Scientist: The target is a ParE toxin from Cyclonatronum, part of the type II toxin-antitoxin system parDE. Where does our antibody Fv sit?

Target: MRVTFQPAAQKEMFESVAYYEQKDHGLGSKFLYEIDSTLSLISAYPESGTLLNAYARRVLLKGFPFGVVYRIYNNQIVILAIMHLRRKPNYWVKRS

Starting Fv: VH: EVQLVESGGGLVQPGGSLRLSCAASGYAFEIYSMNWVRQAPGKGLEWVGDIDTDDGTTNYNQNFKDRFTISRDKSKNTAYLQMNSLRAEDTAVYYCARPLGFVPPYEALRYWGQGTLVTVSS VL: DIQMTQSPSSLSASVGDRVTITCRASESLDYEGNDALNWFQQKPGKAPKLLIYSAYILDSGVPSRFSGSGSGTDFTLTISSLQPEDFATYYCHQSLRTPWAFGQGTKVEIK

Structure prediction before any mutation:
Amino acid sequence: MRVTFQPAAQKEMFESVAYYEQKDHGLGSKFLYEIDSTLSLISAYPESGTLLNAYARRVLLKGFPFGVVYRIYNNQIVILAIMHLRRKPNYWVKRS
Amino acid sequence: EVQLVESGGGLVQPGGSLRLSCAASGYAFEIYSMNWVRQAPGKGLEWVGDIDTDDGTTNYNQNFKDRFTISRDKSKNTAYLQMNSLRAEDTAVYYCARPLGFVPPYEALRYWGQGTLVTVSS
Amino acid sequence: DIQMTQSPSSLSASVGDRVTITCRASESLDYEGNDALNWFQQKPGKAPKLLIYSAYILDSGVPSRFSGSGSGTDFTLTISSLQPEDFATYYCHQSLRTPWAFGQGTKVEIK
Repeated sequence: MRVTFQPAAQKEMFESVAYYEQKDHGLGSKFLYEIDSTLSLISAYPESGTLLNAYARRVLLKGFPFGVVYRIYNNQIVILAIMHLRRKPNYWVKRS
Repeated sequence: EVQLVESGGGLVQPGGSLRLSCAASGYAFEIYSMNWVRQAPGKGLEWVGDIDTDDGTTNYNQNFKDRFTISRDKSKNTAYLQMNSLRAEDTAVYYCARPLGFVPPYEALRYWGQGTLVTVSS
Repeated sequence: DIQMTQSPSSLSASVGDRVTITCRASESLDYEGNDALNWFQQKPGKAPKLLIYSAYILDSGVPSRFSGSGSGTDFTLTISSLQPEDFATYYCHQSLRTPWAFGQGTKVEIK
């Protein structure tokens, strides 16, 4: 199942990776590897994420205060947000 | 753990054909593209092409466009490089490689097989 | 197509030296504020090893003596204090647009 990023989610990913890499060399890579692991889980078990509304689910990243917010649409995993958990719970809901 | 294993290399005469395989494991095969990269003895790295493993869309280095074909079998988590009309200059180690991510700044080829040698000689 | 040019083609250095390798792309490698420029190390008989991606991000397990800098069309790989295991060939690579391309390589040899 193909993975696609909404533009705002892609920007969130770029910003979070830059933040962690500036904090510690190689920490940005560790963050990305955890995203990769999470996407593999979603691909194998699309319904494993916590349902947030009628269509969106979330899986938490291990070791980082982030969640991957996604939906399944047209046999694709569509990433709606790379969400820091201290943000407002529904800021992403207009992304589709 | 991500693993890539190439096979199918060997000795072939000029004008011959050979099909290489890249068996992938340890990840969701359809999420990431698969790339073929070759290296002639004593030479640099040369990108051969790639395939979108989900929909089968391919891109090629123009040097190979009519002789080499990339394909995949999703049920076997395997990508293929079909090489036809082989020439001596095609003698190289052929690698398959998978990107780290799926947006350009993160599509660095992080995972490589050990390579398979193709020798084109009379 | 994007051409990648490395400099120098080879260099000789001693353990402890600071080494710099440059890479120039024929077009900007910027993708929405991040550069699609990667660095690899290769030793004889081995597959290439990713060192740095997105111009500056160190891959997991790569020693911190390696760093990347630059943007747009001009990029640099730096080894701050060369170690015996760093004698290898180094390649830059662009992942912005197919056909992807490698630089011609820079061989780092013992002086």

Colleague: Mainly on helices bearing F14, E21, Y33 and D36, and beside the N-terminal R2. All structures and binding changes here are computed, not measured. Numbering is sequential along each chain; H: and L: mark the heavy and light chains, and target residues have no prefix.

Scientist: H:D54 grazes M1 and R2, and L:D59 hydrogen-bonds to Y33. Is H:D54R with L:D59E a predicted improvement?

Colleague: No, it's a large step backward. L:E59 keeps the hydrogen bond, while H:R54 presses against M1 and R2. Repulsion between the arginines is the likely cause, though neither mutation is tested alone.

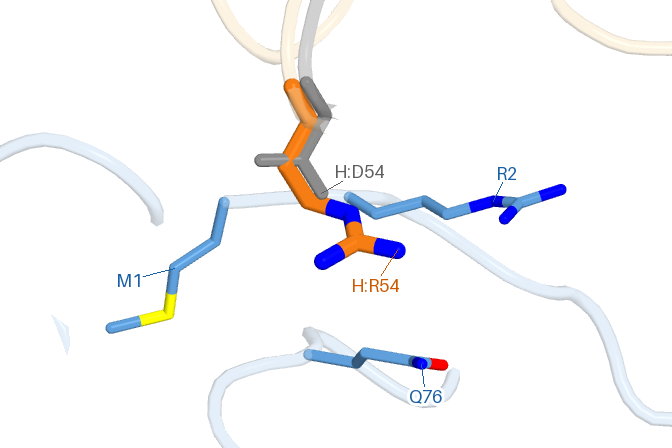
H:D54R near M1, R2 and Q76, with the old side chain gray, the new one orange and target residues blue. Here and below, any dashes link polar atoms that lie close in one sampled model; the discussion ignores those that don't recur across predictions.

Scientist: H:I31 packs against V3, L39 and S43, and L:E32 hydrogen-bonds to Q10. Compare the H:I31L, L:E32D variant with the running best: which is predicted to bind more tightly?

Colleague: The variant, so both mutations carry forward. H:L31 retains only S43, L:D32 still bonds to Q10, and L:I57 gains V17, but H:R98 loses its salt bridge to D36. These contacts don't explain the gain.

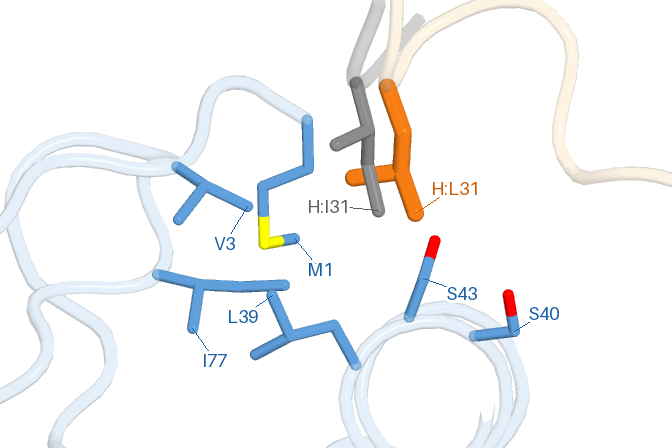
H:I31L with M1, V3, L39, S40, S43 and I77.

Scientist: H:E30 hydrogen-bonds to the M1 backbone, and H:Y106 lies against M13, F14, V17 and L32. Is predicted binding impaired by H:E30D with H:Y106I?

Colleague: Yes, severely, and no reliable pose emerges. Isoleucine may be too small to cover that hydrophobic patch, but the shorter acid could also contribute.

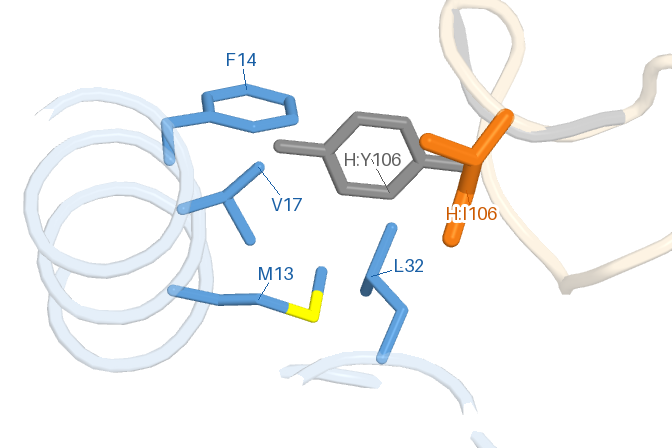
H:Y106I, overlaid on the earlier design's pose, with M13, F14, V17 and L32.

Scientist: H:L31 rests on S43. Is it true that H:L31R would leave binding unaffected?

Colleague: No, predicted binding rises, making this the running best. H:R31 forms a salt bridge with D36, hydrogen-bonds to S40 and packs along L39 and S40. H:D54 also pairs with R2. Arginine probably suits this spot because its long stem covers nonpolar surface while its tip reaches the acid.

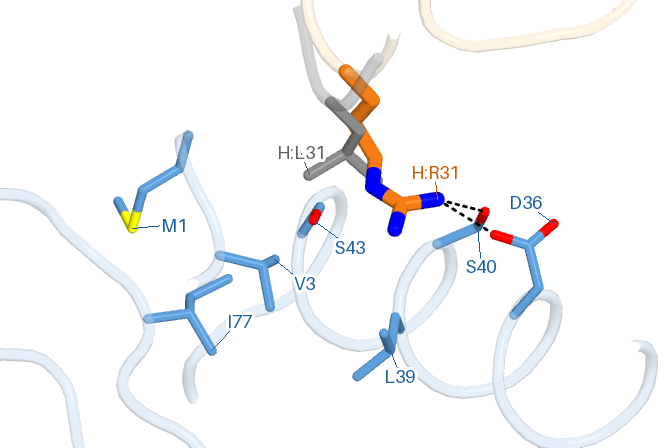
H:L31R with M1, V3, D36, L39, S40, S43 and I77.

Scientist: H:R31 holds D36, L39 and S40, and L:Y31 touches F14. Does H:R31Y with L:Y31F weaken modelled binding?

Colleague: Yes, greatly, and the pose becomes uncertain. A rigid ring may fit poorly at H:31, or the light chain may need its hydroxyl; the pair can't distinguish these.

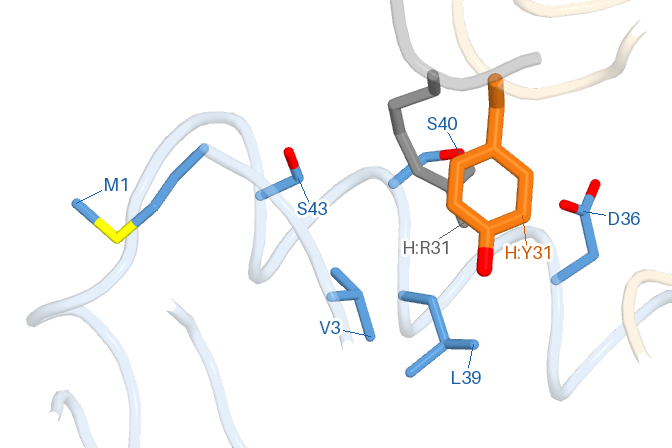
H:R31Y with M1, V3, D36, L39, S40 and S43.

Scientist: The framework residue L:Y53 hydrogen-bonds to S29 and packs against S29 and L32. Is L:Y53R a predicted improvement?

Colleague: No, it's a major setback. The antibody adopts a different pose, with no lasting contact from L:R53. Presumably arginine can't replace a ring and hydroxyl fitted against the helix.

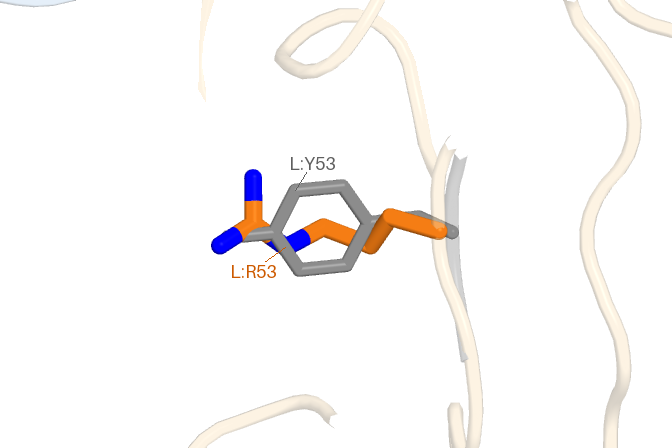
L:Y53R, with the old binder overlaid on the new pose and no target residue close enough to draw.

Scientist: H:G101 has no consistent contact, while L:L58 touches H25 and bonds to E21 through its backbone. Which should bind more tightly, the H:G101L, L:L58A variant or the running best?

Colleague: The variant is predicted to, and it takes over. H:L101 packs against M13 and D36, plausibly filling space glycine left empty. L:A58 keeps the old contacts and adds a backbone bond to S29, while the L:V62 and L:P63 backbones bond to H25. L:D32 loses Q10. Either mutation could contribute.

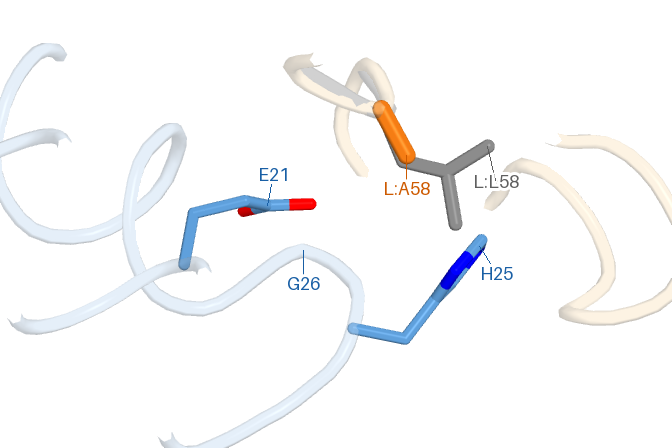
L:L58A with E21, H25 and G26.

Scientist: H:D55 only brushes R2, and L:A58 contacts E21, H25 and S29. Is predicted binding impaired by H:D55E with L:A58L?

Colleague: No, it's preserved, and the running best stays. H:E55 remains marginal. L:L58 keeps alanine's contacts, although L:V62, L:P63 and L:S64 lose H25. That hints that H:L101 matters more to the preceding gain than L:A58.

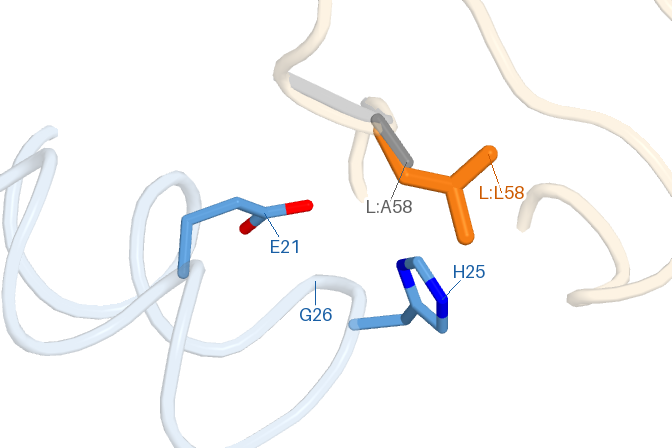
L:A58L with E21, H25 and G26.

Scientist: L:D35 has no stable target contact, whereas H:R31 engages D36, L39 and S40. Would H:R31I with L:D35N leave predicted binding unaffected?

Colleague: Yes, essentially, so neither is kept. L:N35 stays off the target. H:I31 packs against V3 and L39, and H:E30 gains hydrogen bonds to M1 and S43. These may compensate for the salt bridge, which appears dispensable here.

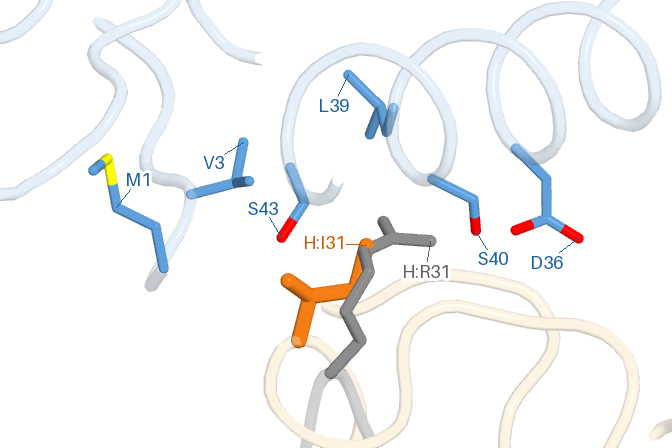
H:R31I with M1, V3, D36, L39, S40 and S43.

Scientist: L:Y56 leans on A18 and E21. Does L:Y56K weaken binding?

Colleague: No, predicted binding looks unaffected. Lysine hardly reaches E21 and forms no salt bridge, so the ring's packing seems to contribute little. The running best keeps tyrosine.

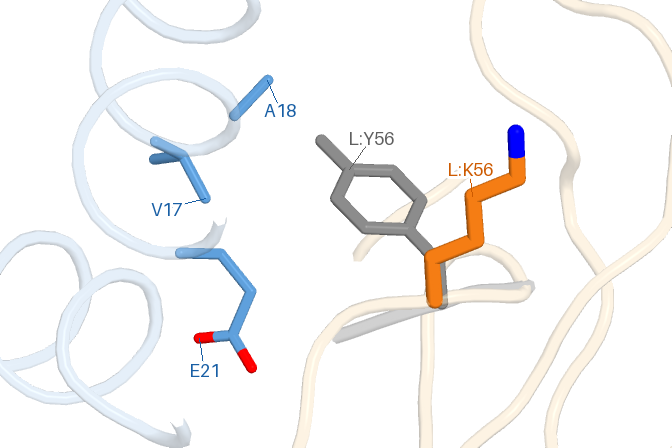
L:Y56K with V17, A18 and E21.

Scientist: H:F102 sits against V3, F5 and L39. Is H:F102Y a predicted improvement?

Colleague: No, it's on par and isn't adopted. Tyrosine makes no persistent contact, and H:L101 shifts from M13 to L32. The contacts don't explain why losing that packing costs so little.

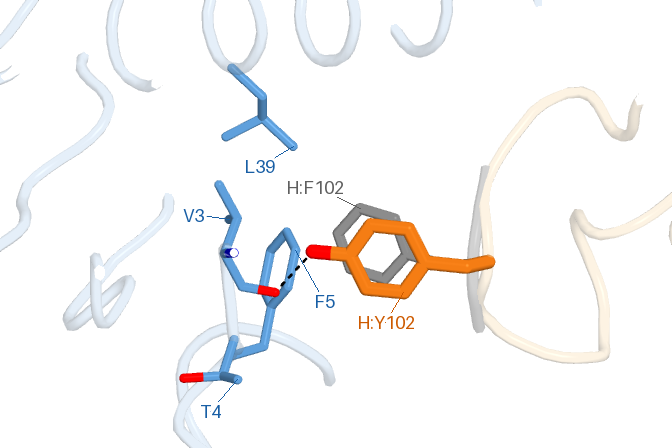
H:F102Y with V3, T4, F5 and L39.

Scientist: Now H:F102M, replacing the same ring on V3, F5 and L39. Is it or the running best predicted to bind more tightly?

Colleague: Neither; they look equivalent, so phenylalanine stays. Methionine just grazes R2, H:L101 again trades M13 for L32, and H:V103 picks up Q10. Perhaps the rest of the loop compensates.

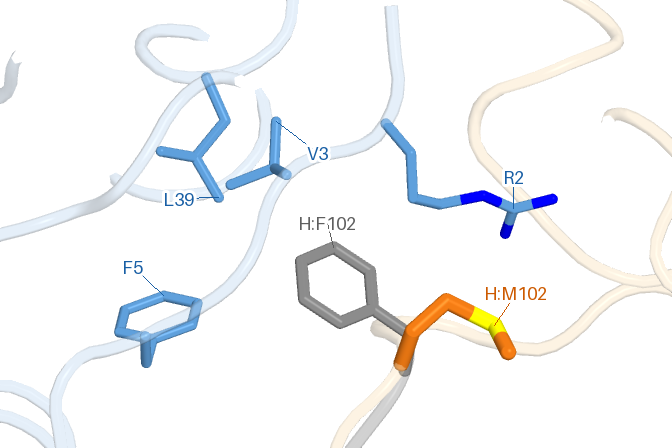
H:F102M with R2, V3, F5 and L39.

Scientist: H:P105 packs against F14. Is modelled binding impaired by H:P105L?

Colleague: No, it's preserved, with no gain to carry forward. Leucine also meets F14, while neighbouring contacts reshuffle, H:V103 swapping F14 for F5. Either nonpolar side chain seems adequate.

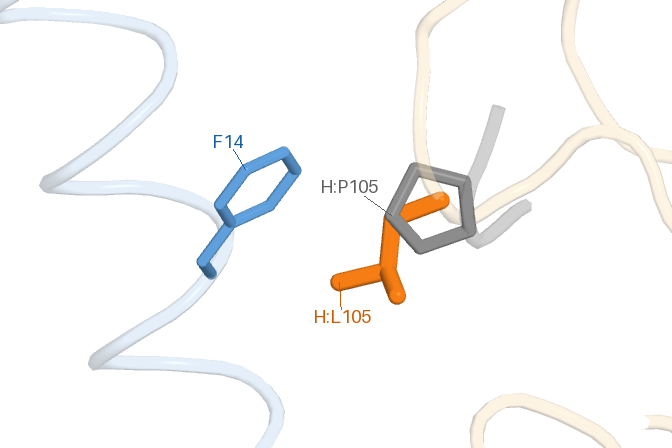
H:P105L with F14.

Scientist: L:I57 touches V17, E21 and S29, and L:A58 contacts E21, H25 and S29. Would L:I57L with L:A58L leave binding unaffected?

Colleague: Yes, the prediction is essentially unchanged, as is the running best. L:L57 trades S29 for G28, and L:L58 trades it for G26. The L:F66 backbone bonds to H25 as L:V62, L:P63 and L:S64 let go. This edge apparently accepts several arrangements.

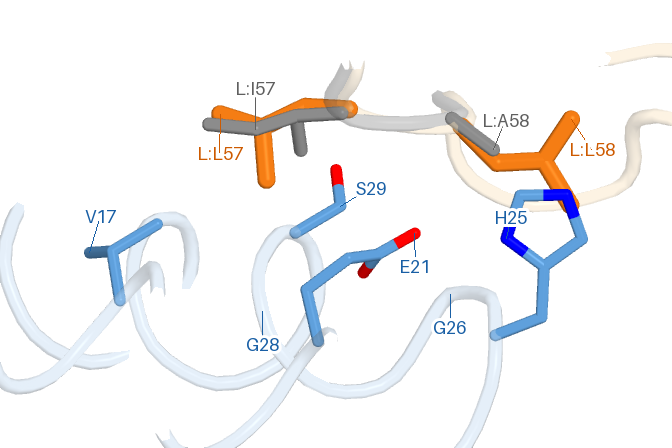
L:I57L and L:A58L with V17, E21, H25, G26, G28 and S29.

Scientist: H:V103 rests on F14. Does H:V103L weaken binding?

Colleague: No, predicted binding holds level. Leucine keeps F14 and reaches Q10, and L:D32 regains its Q10 hydrogen bond. Contact with Q10 seems to add little, and valine stays.

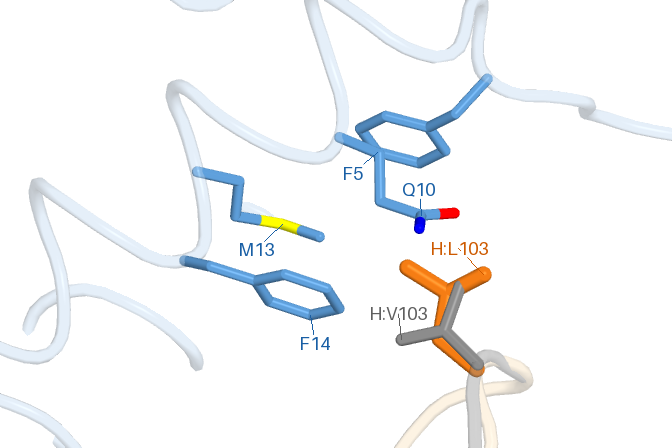
H:V103L with F5, Q10, M13 and F14.

Scientist: Which design is best overall?

Colleague: The one carrying H:I31R, H:G101L, L:E32D and L:L58A. It has a confidently modelled interface and is predicted to bind far better than the start.

Final Fv: VH: EVQLVESGGGLVQPGGSLRLSCAASGYAFERYSMNWVRQAPGKGLEWVGDIDTDDGTTNYNQNFKDRFTISRDKSKNTAYLQMNSLRAEDTAVYYCARPLLFVPPYEALRYWGQGTLVTVSS VL: DIQMTQSPSSLSASVGDRVTITCRASESLDYDGNDALNWFQQKPGKAPKLLIYSAYIADSGVPSRFSGSGSGTDFTLTISSLQPEDFATYYCHQSLRTPWAFGQGTKVEIK

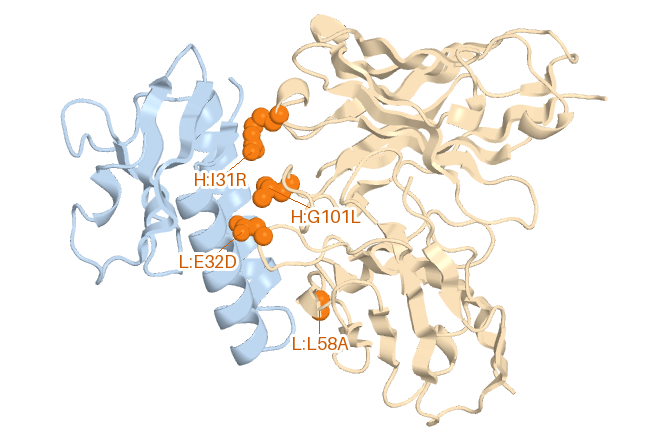
The final complex, with the target pale blue, the binder pale orange and side chains that differ from the start as orange spheres.

Scientist: What does this target want from a binder?

Colleague: The predictions favor nonpolar coverage of M13, F14, V17 and L32, with tyrosine at H:106 and leucine at H:101, plus tyrosine at L:53 against S29 and L32. Around that core, they favor acids at H:52 and H:54 facing R2, and arginine at H:31 reaching D36, although isoleucine there performs comparably alongside L:D35N. H:Y32 supplies a hydrogen bond to D36, and H:R110 and L:D59 bond to Y33.

H:102, H:103, H:105 and L:56 through L:58 tolerate the substitutions tried, without predicted gain. Avoid arginine at L:53. Be wary, too, of positive charge beside R2, a smaller residue at H:106 and an aromatic ring at H:31, though the evidence against each of those comes only from paired mutations.